The surface covered by this nanobody lies on a DUF2187 domain-containing protein from Lacticaseibacillus. It consists mostly of strand residues, many of them hydrophobic, together with loops that supply acidic side chains and histidines.

Target sequence: MDAITRDAIVACAANGNMEHDFIGQVVKVYENSALVQILEHHADDRMNARELLHQVVISLRQMTVMTPGRPAEEEAAEALESVG

Starting nanobody: QVQLVESGGGSVQAGGSLRLSCAASGSTSRILTLGWFRQAPGKEREGVAALKPVISRTYYADSVKGRFTVSLDNAKNTVYLQMNSLKPEDTALYYCAADIRYGRNVLDPGNVDYWGQGTQVTVSA

Predicted structure:
Amino acid sequence: MDAITRDAIVACAANGNMEHDFIGQVVKVYENSALVQILEHHADDRMNARELLHQVVISLRQMTVMTPGRPAEEEAAEALESVG
Amino acid sequence: QVQLVESGGGSVQAGGSLRLSCAASGSTSRILTLGWFRQAPGKEREGVAALKPVISRTYYADSVKGRFTVSLDNAKNTVYLQMNSLKPEDTALYYCAADIRYGRNVLDPGNVDYWGQGTQVTVSA
Repeated sequence: MDAITRDAIVACAANGNMEHDFIGQVVKVYENSALVQILEHHADDRMNARELLHQVVISLRQMTVMTPGRPAEEEAAEALESVG
Repeated sequence: QVQLVESGGGSVQAGGSLRLSCAASGSTSRILTLGWFRQAPGKEREGVAALKPVISRTYYADSVKGRFTVSLDNAKNTVYLQMNSLKPEDTALYYCAADIRYGRNVLDPGNVDYWGQGTQVTVSA
């Protein structure tokens, strides 16, 4: 299983805010969840996605990496530079 | 390591119907797009129809819209192309295709990651 890191393309399971599975890109990873930019969604979720401003925090257990994001070591290095 | 095996090709008269099947196997969990392309003699390979399984969205070339339907049986990892109202210009070698990379035009053959071997469809006048 690929690590969930920033910029990964993920398949996200339907939840209380989205009625169907959707495709997103990881914006920021937390301990048990991630902020995901909604990229594509089922036609029936158009208004739901719009109400969420195309961003949702979703559990890591509800997503599957489709396209790997930044390597963990590279992401850590970039994060230090940004803070510094 | 995705393998795609097409079937269902054949010969039919104009106005007829055919249903193509494509069984996907191997590392299929990362497939973002499954689709159908075709290549007529002397022409470039062109996109016909595609779907994105995660979001249940389908895409069609204008030349086949309303006549062809792409669908997926997730339990069998099999994508289908139902071709109705066939015309002689639909004659081509039809290829199943899979894409594992996001952000690409789903009907662009240059963006396909895995191809099947193709199945011939011949539509006579």

All structures and outcomes described here were predicted by computation, and none was checked by experiment. Residues are numbered sequentially along each chain, without an antibody numbering scheme.

In the starting model, the binder's CDR1 residues R30 and L32 lay toward target M66 and its neighbors. In CDR2, V54 and I55 covered target F22 and I23, K52 formed a salt bridge with target E40, and R57 reached target H41. Y102 of CDR3 also met target I23 and E40. Each mutant was made from the running best, initially this design, and compared with it.

As a variant of the running best, S29E/R57F was predicted to be a much weaker binder. Binder S29 had only grazed target M66, while R57 had hydrogen-bonded to the backbone of target H41. Phenylalanine cannot make that bond, and glutamate brought negative charge toward an acidic target. The mutant could not be placed reliably, and either change may have been responsible.

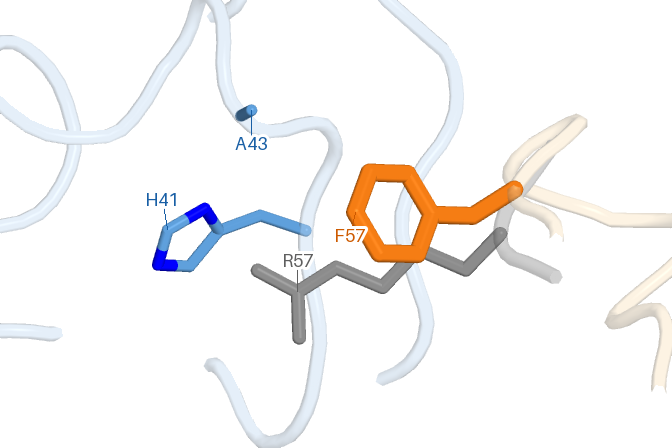
R57F near target H41 and A43, with the old side chain gray, the new one orange and target residues blue. Dashes in these pictures mark polar contacts in a single prediction; only those that persist from model to model count as bonds in the text.

The prediction for R30Y/Y102E was a large setback, with no dependable binding arrangement. Binder R30 had formed a salt bridge with target D2, hydrogen-bonded to the M66 backbone and rested against P68. Binder Y102 had covered target I9, I23, L39 and E40, and hydrogen-bonded to E40. The changes probably removed the salt bridge and put a carboxylate among hydrophobic groups and a like charge.

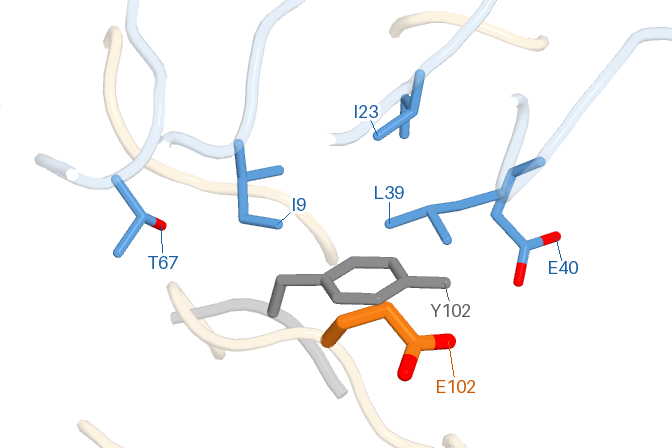
Y102E with target I9, I23, L39 and E40.

Binding was modelled for L32I/I55Y, which hurt it. Binder L32 had leaned on target M66, and I55 had nestled against target F22, I23, E40 and H41. Isoleucine branches closer to the backbone than leucine, and tyrosine is much larger than isoleucine. Either might have spoiled the fit, but the mutant's position was too uncertain to tell.

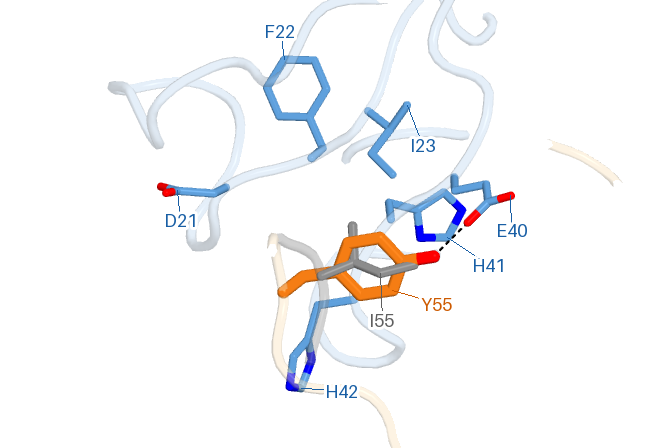
I55Y with target F22, I23, E40 and H41.

V54F was expected to bind far more weakly than the running best. The valine in CDR2 had sat against target A11, D21, F22 and I23, and no convincing complex emerged with phenylalanine. Since this was a single change between hydrophobic residues, the likely problem was the size and rigidity of the ring.

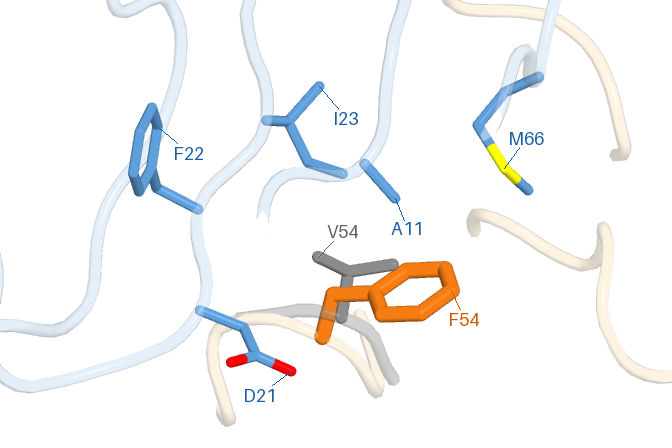
V54F with target A11, D21, F22 and I23.

For R30L/I55R, the computed result was a severe setback. Leucine could not reproduce the salt bridge from binder R30 to target D2, and arginine put a long, charged side chain where I55 had met target F22 and I23. Both were plausible causes, although no reliable structure was obtained.

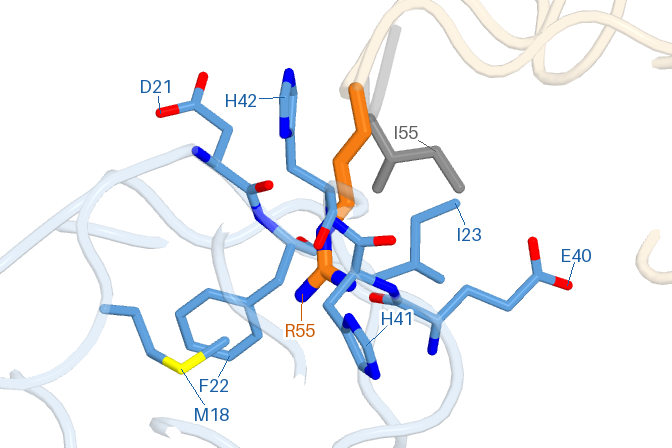
I55R laid onto the earlier design's pose, near target F22, I23, E40 and H41.

Modelling of I55F showed that it hurt binding badly and left the nanobody without a well-defined position. This change tested a ring at binder position 55 on its own. The space bounded by target F22, I23, E40 and H41 apparently suited isoleucine's compact shape better than a flat aromatic group.

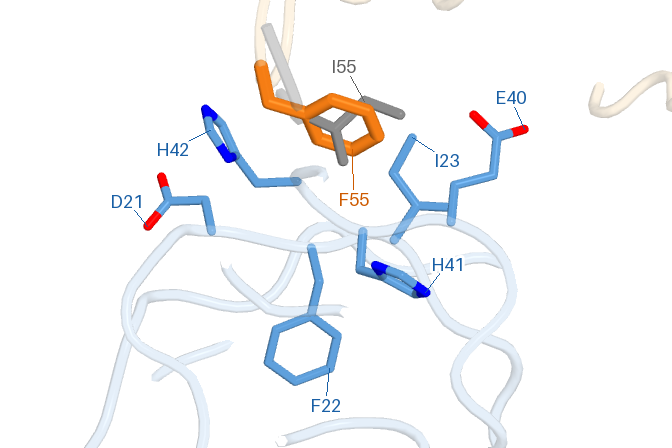
I55F with target F22, I23, E40 and H41.

The I55V variant was predicted to be about as effective a binder as the running best. Valine kept isoleucine's contacts with target F22, I23, E40 and H41. Both residues branch at the beta carbon, which suggested that this shape mattered more than isoleucine's extra carbon. With no gain, the change was not kept.

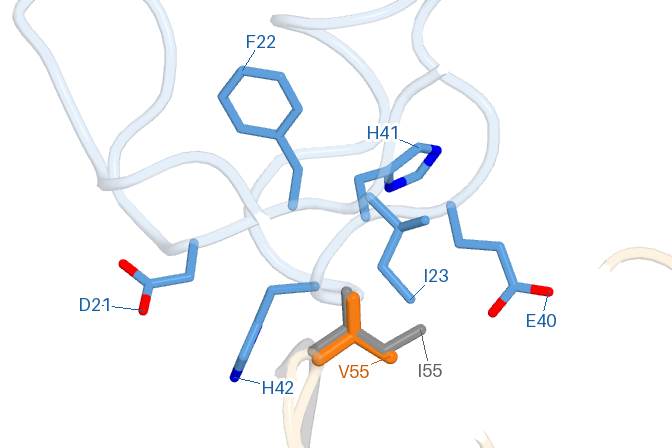
I55V with target F22, I23, E40 and H41.

In the calculations, L32G/S56F was a setback, and its placement on the target was uncertain. Glycine removed the binder side chain that had touched target M66 and may have loosened CDR1. Phenylalanine added bulk in CDR2, where S56 had just brushed target H42. Their effects could not be separated.

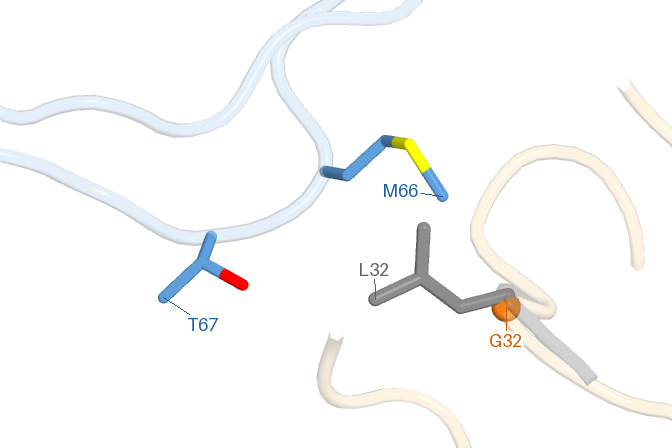
L32G with target M66 and T67.

Binding was computed for I55L/Y102I, which greatly weakened it. Leucine moved the branch point of the binder side chain facing target F22 and I23. Isoleucine at 102 lacked both the ring that had spanned target I9, I23 and L39 and the hydroxyl available to E40. No trustworthy complex was found, so hydrophobicity alone seemed insufficient for at least one of these sites.

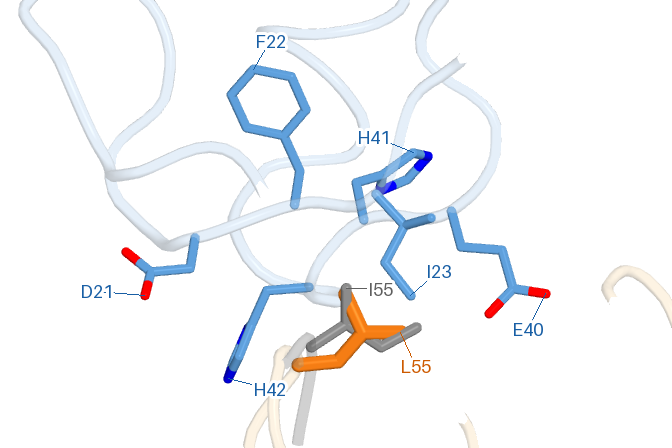
I55L with target F22, I23, E40 and H41.

Relative to the running best, R30F/R101Y was a far weaker binder in the model, with no settled orientation. Binder R101 had scarcely reached target T67, whereas R30 had engaged target D2, M66 and P68. Loss of the polar bonds from R30 was the more obvious explanation, though the mutant gave up positive charge at both positions.

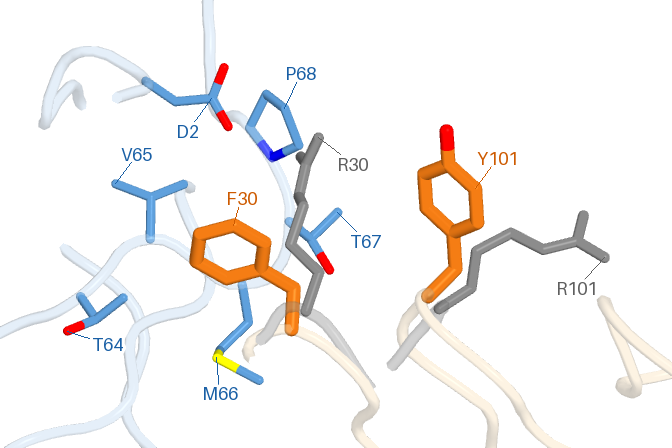
R30F/R101Y laid onto the earlier design's pose, near target D2, M66, T67 and P68.

The predicted outcome of I55A/S56T was a major setback. Alanine was probably too short to fill the space that binder I55 had occupied beside target F22 and I23. Threonine, however, also added a branch near target H42, and without a credible structure the loss could not be assigned to either.

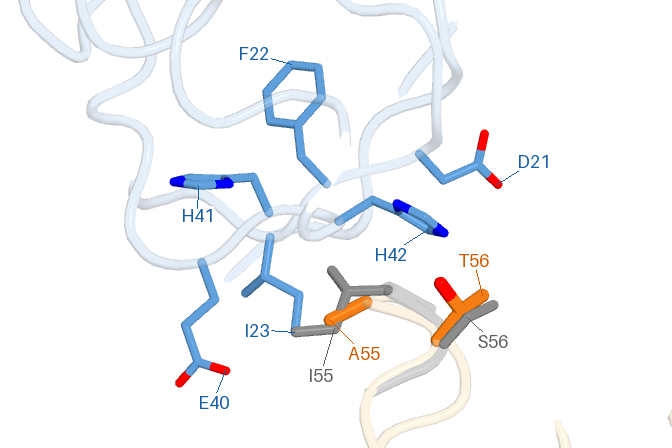
I55A/S56T laid onto the earlier design's pose, near target F22, I23, H41 and H42.

When R30E/I55L was evaluated, it sharply reduced predicted binding and gave no clear docking arrangement. Glutamate reversed the binder charge facing target D2, presumably turning attraction into repulsion. Leucine again altered the shape presented to target F22 and I23, but it had appeared only alongside other changes, so its own cost remained unknown.

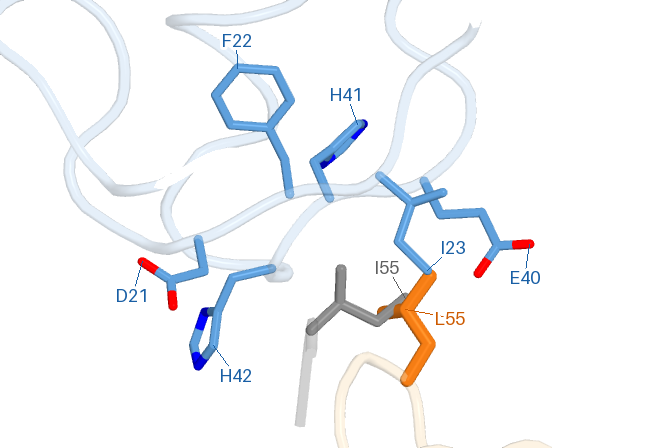
I55L with neighboring target F22, I23, E40 and H41.

As a variant of the running best, I100Y was expected to bind about equally well. Binder I100 had lain at the fringe of target M66 and T67, and Y100 formed a backbone hydrogen bond to T67. Elsewhere, binder R30 came to rest against target M66, while Y102 lost contact with target I23. These shifts may have cancelled out, and the starting design remained the running best.

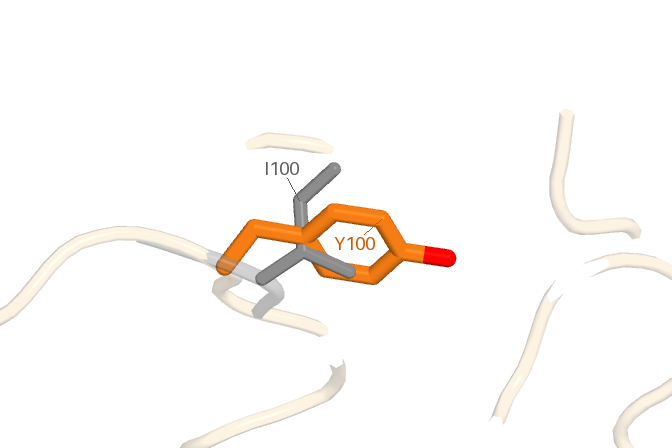
I100Y, with no target residue close enough to be drawn.

The computed result for R30K/R104K was an improvement. Binder K30 kept the salt bridge with target D2, hydrogen-bonded to the backbone of V65 instead of M66, and lay against M66 instead of P68. In CDR3, R104 had made no persistent contact, whereas K104 lightly touched target E40. Unlike the earlier replacements at 30, lysine preserved the positive charge, which may explain why it was accommodated. Neither change could be credited alone, and both passed into the new running best.

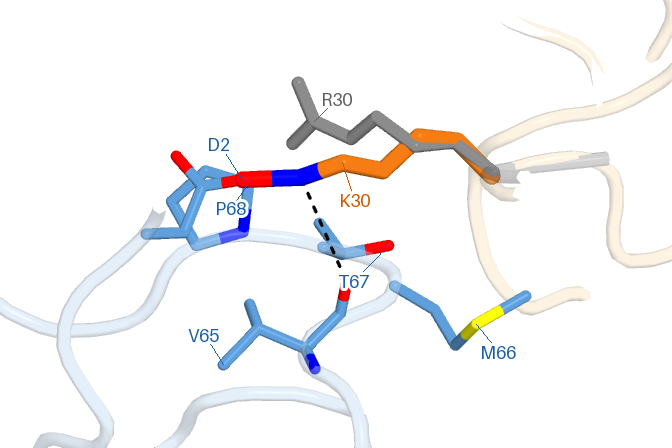
R30K with target D2, V65, M66 and P68.

Binding was next modelled for D99M/D108N, which helped it. Neither CDR3 position made a lasting contact with the target before or after, so contacts did not explain the gain. Removing negative charge may have eased the approach to an acidic target, or altered the loop's preferred shape. Both changes were carried forward.

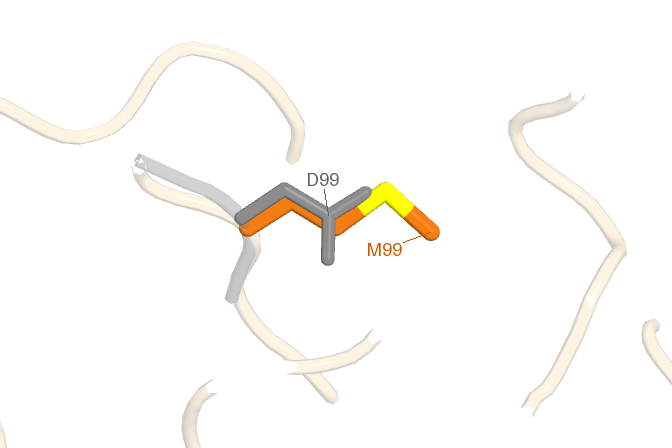
D99M, with no target residue near enough to be shown.

V54I was predicted to be a stronger binder than the running best. Isoleucine retained valine's contacts with target A11, D21, F22 and I23 and also reached M66. Taken with V54F, this suggested that the site had room for one more carbon on a beta-branched side chain, but not for a ring. This mutant became the running best.

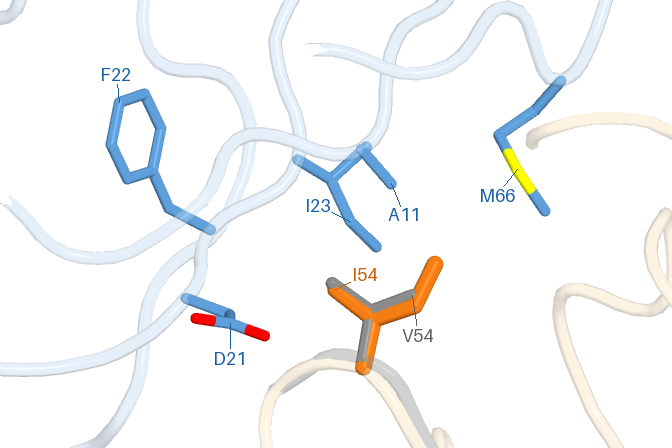
V54I with target A11, D21, F22, I23 and M66.

For G103T, the model indicated an improvement. The CDR3 glycine had made no consistent contact, and threonine only skimmed target E40, but binder Y59 in CDR2 gained a hydrogen bond to E40. Threonine restricts the backbone more than glycine and may have steadied the loop beside Y102, helping indirectly. It was retained in the running best.

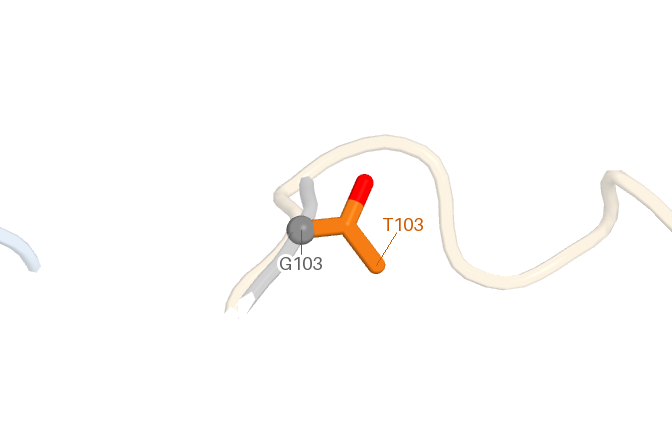
G103T, with no target residue within drawing range.

Binding was calculated for I55Y/R57V, which hurt it severely and left the complex poorly defined. Tyrosine again put a ring where binder I55 had fitted against target F22 and I23, and valine could not supply the hydrogen bond from R57 to the target H41 backbone. The result agreed with I55F, though it did not isolate either change, and neither was kept.

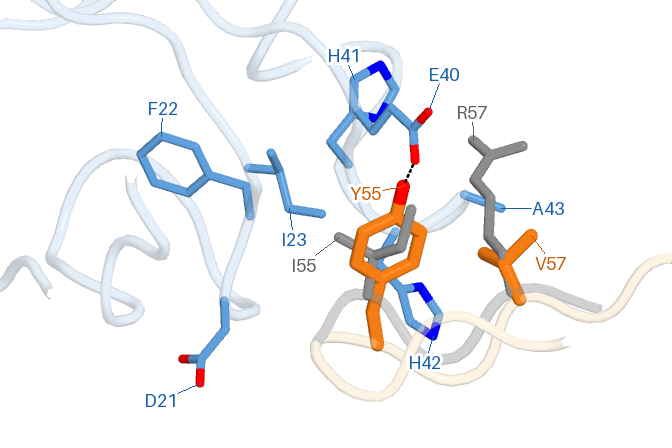
I55Y/R57V with target F22, I23, E40, H41 and H42.

The best design overall carried R30K/V54I/D99M/G103T/R104K/D108N. It was predicted to bind far better than the starting nanobody, and its interface was modelled with confidence, with binder K104 now resting against target E40.

Final nanobody: QVQLVESGGGSVQAGGSLRLSCAASGSTSKILTLGWFRQAPGKEREGVAALKPIISRTYYADSVKGRFTVSLDNAKNTVYLQMNSLKPEDTALYYCAAMIRYTKNVLNPGNVDYWGQGTQVTVSA

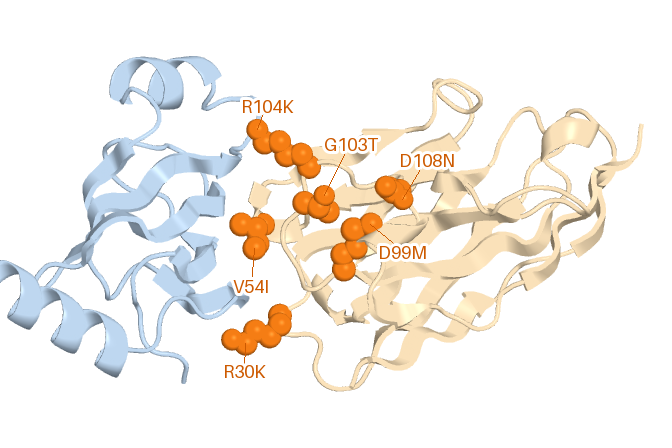
The whole final complex, with the target pale blue, the binder pale orange and the side chains that differ from the start as orange spheres.

The predictions favor a binder that covers this target's hydrophobic patch with compact, beta-branched side chains: isoleucine at 54, against target A11, F22, I23 and M66, and isoleucine or valine at 55, against target F22, I23, E40 and H41. In the best model, binder L32 also met target M66, and Y102 laid its ring over target I9, I23 and L39.

Around this patch, the predictions favor positive charges and hydrogen-bond donors. Binder K30 paired with target D2 and R57 bonded to the target H41 backbone, while target E40 received a salt bridge from K52 and hydrogen bonds from Y59 and Y102. Threonine at 103 and a less acidic CDR3 were also favored, despite little direct contact.

The clearest thing to avoid is an aromatic ring at binder position 54 or 55. The predictions also argue against losing the positive charge at 30 or replacing L32, R57 or Y102, although that evidence came only from mutants with paired changes.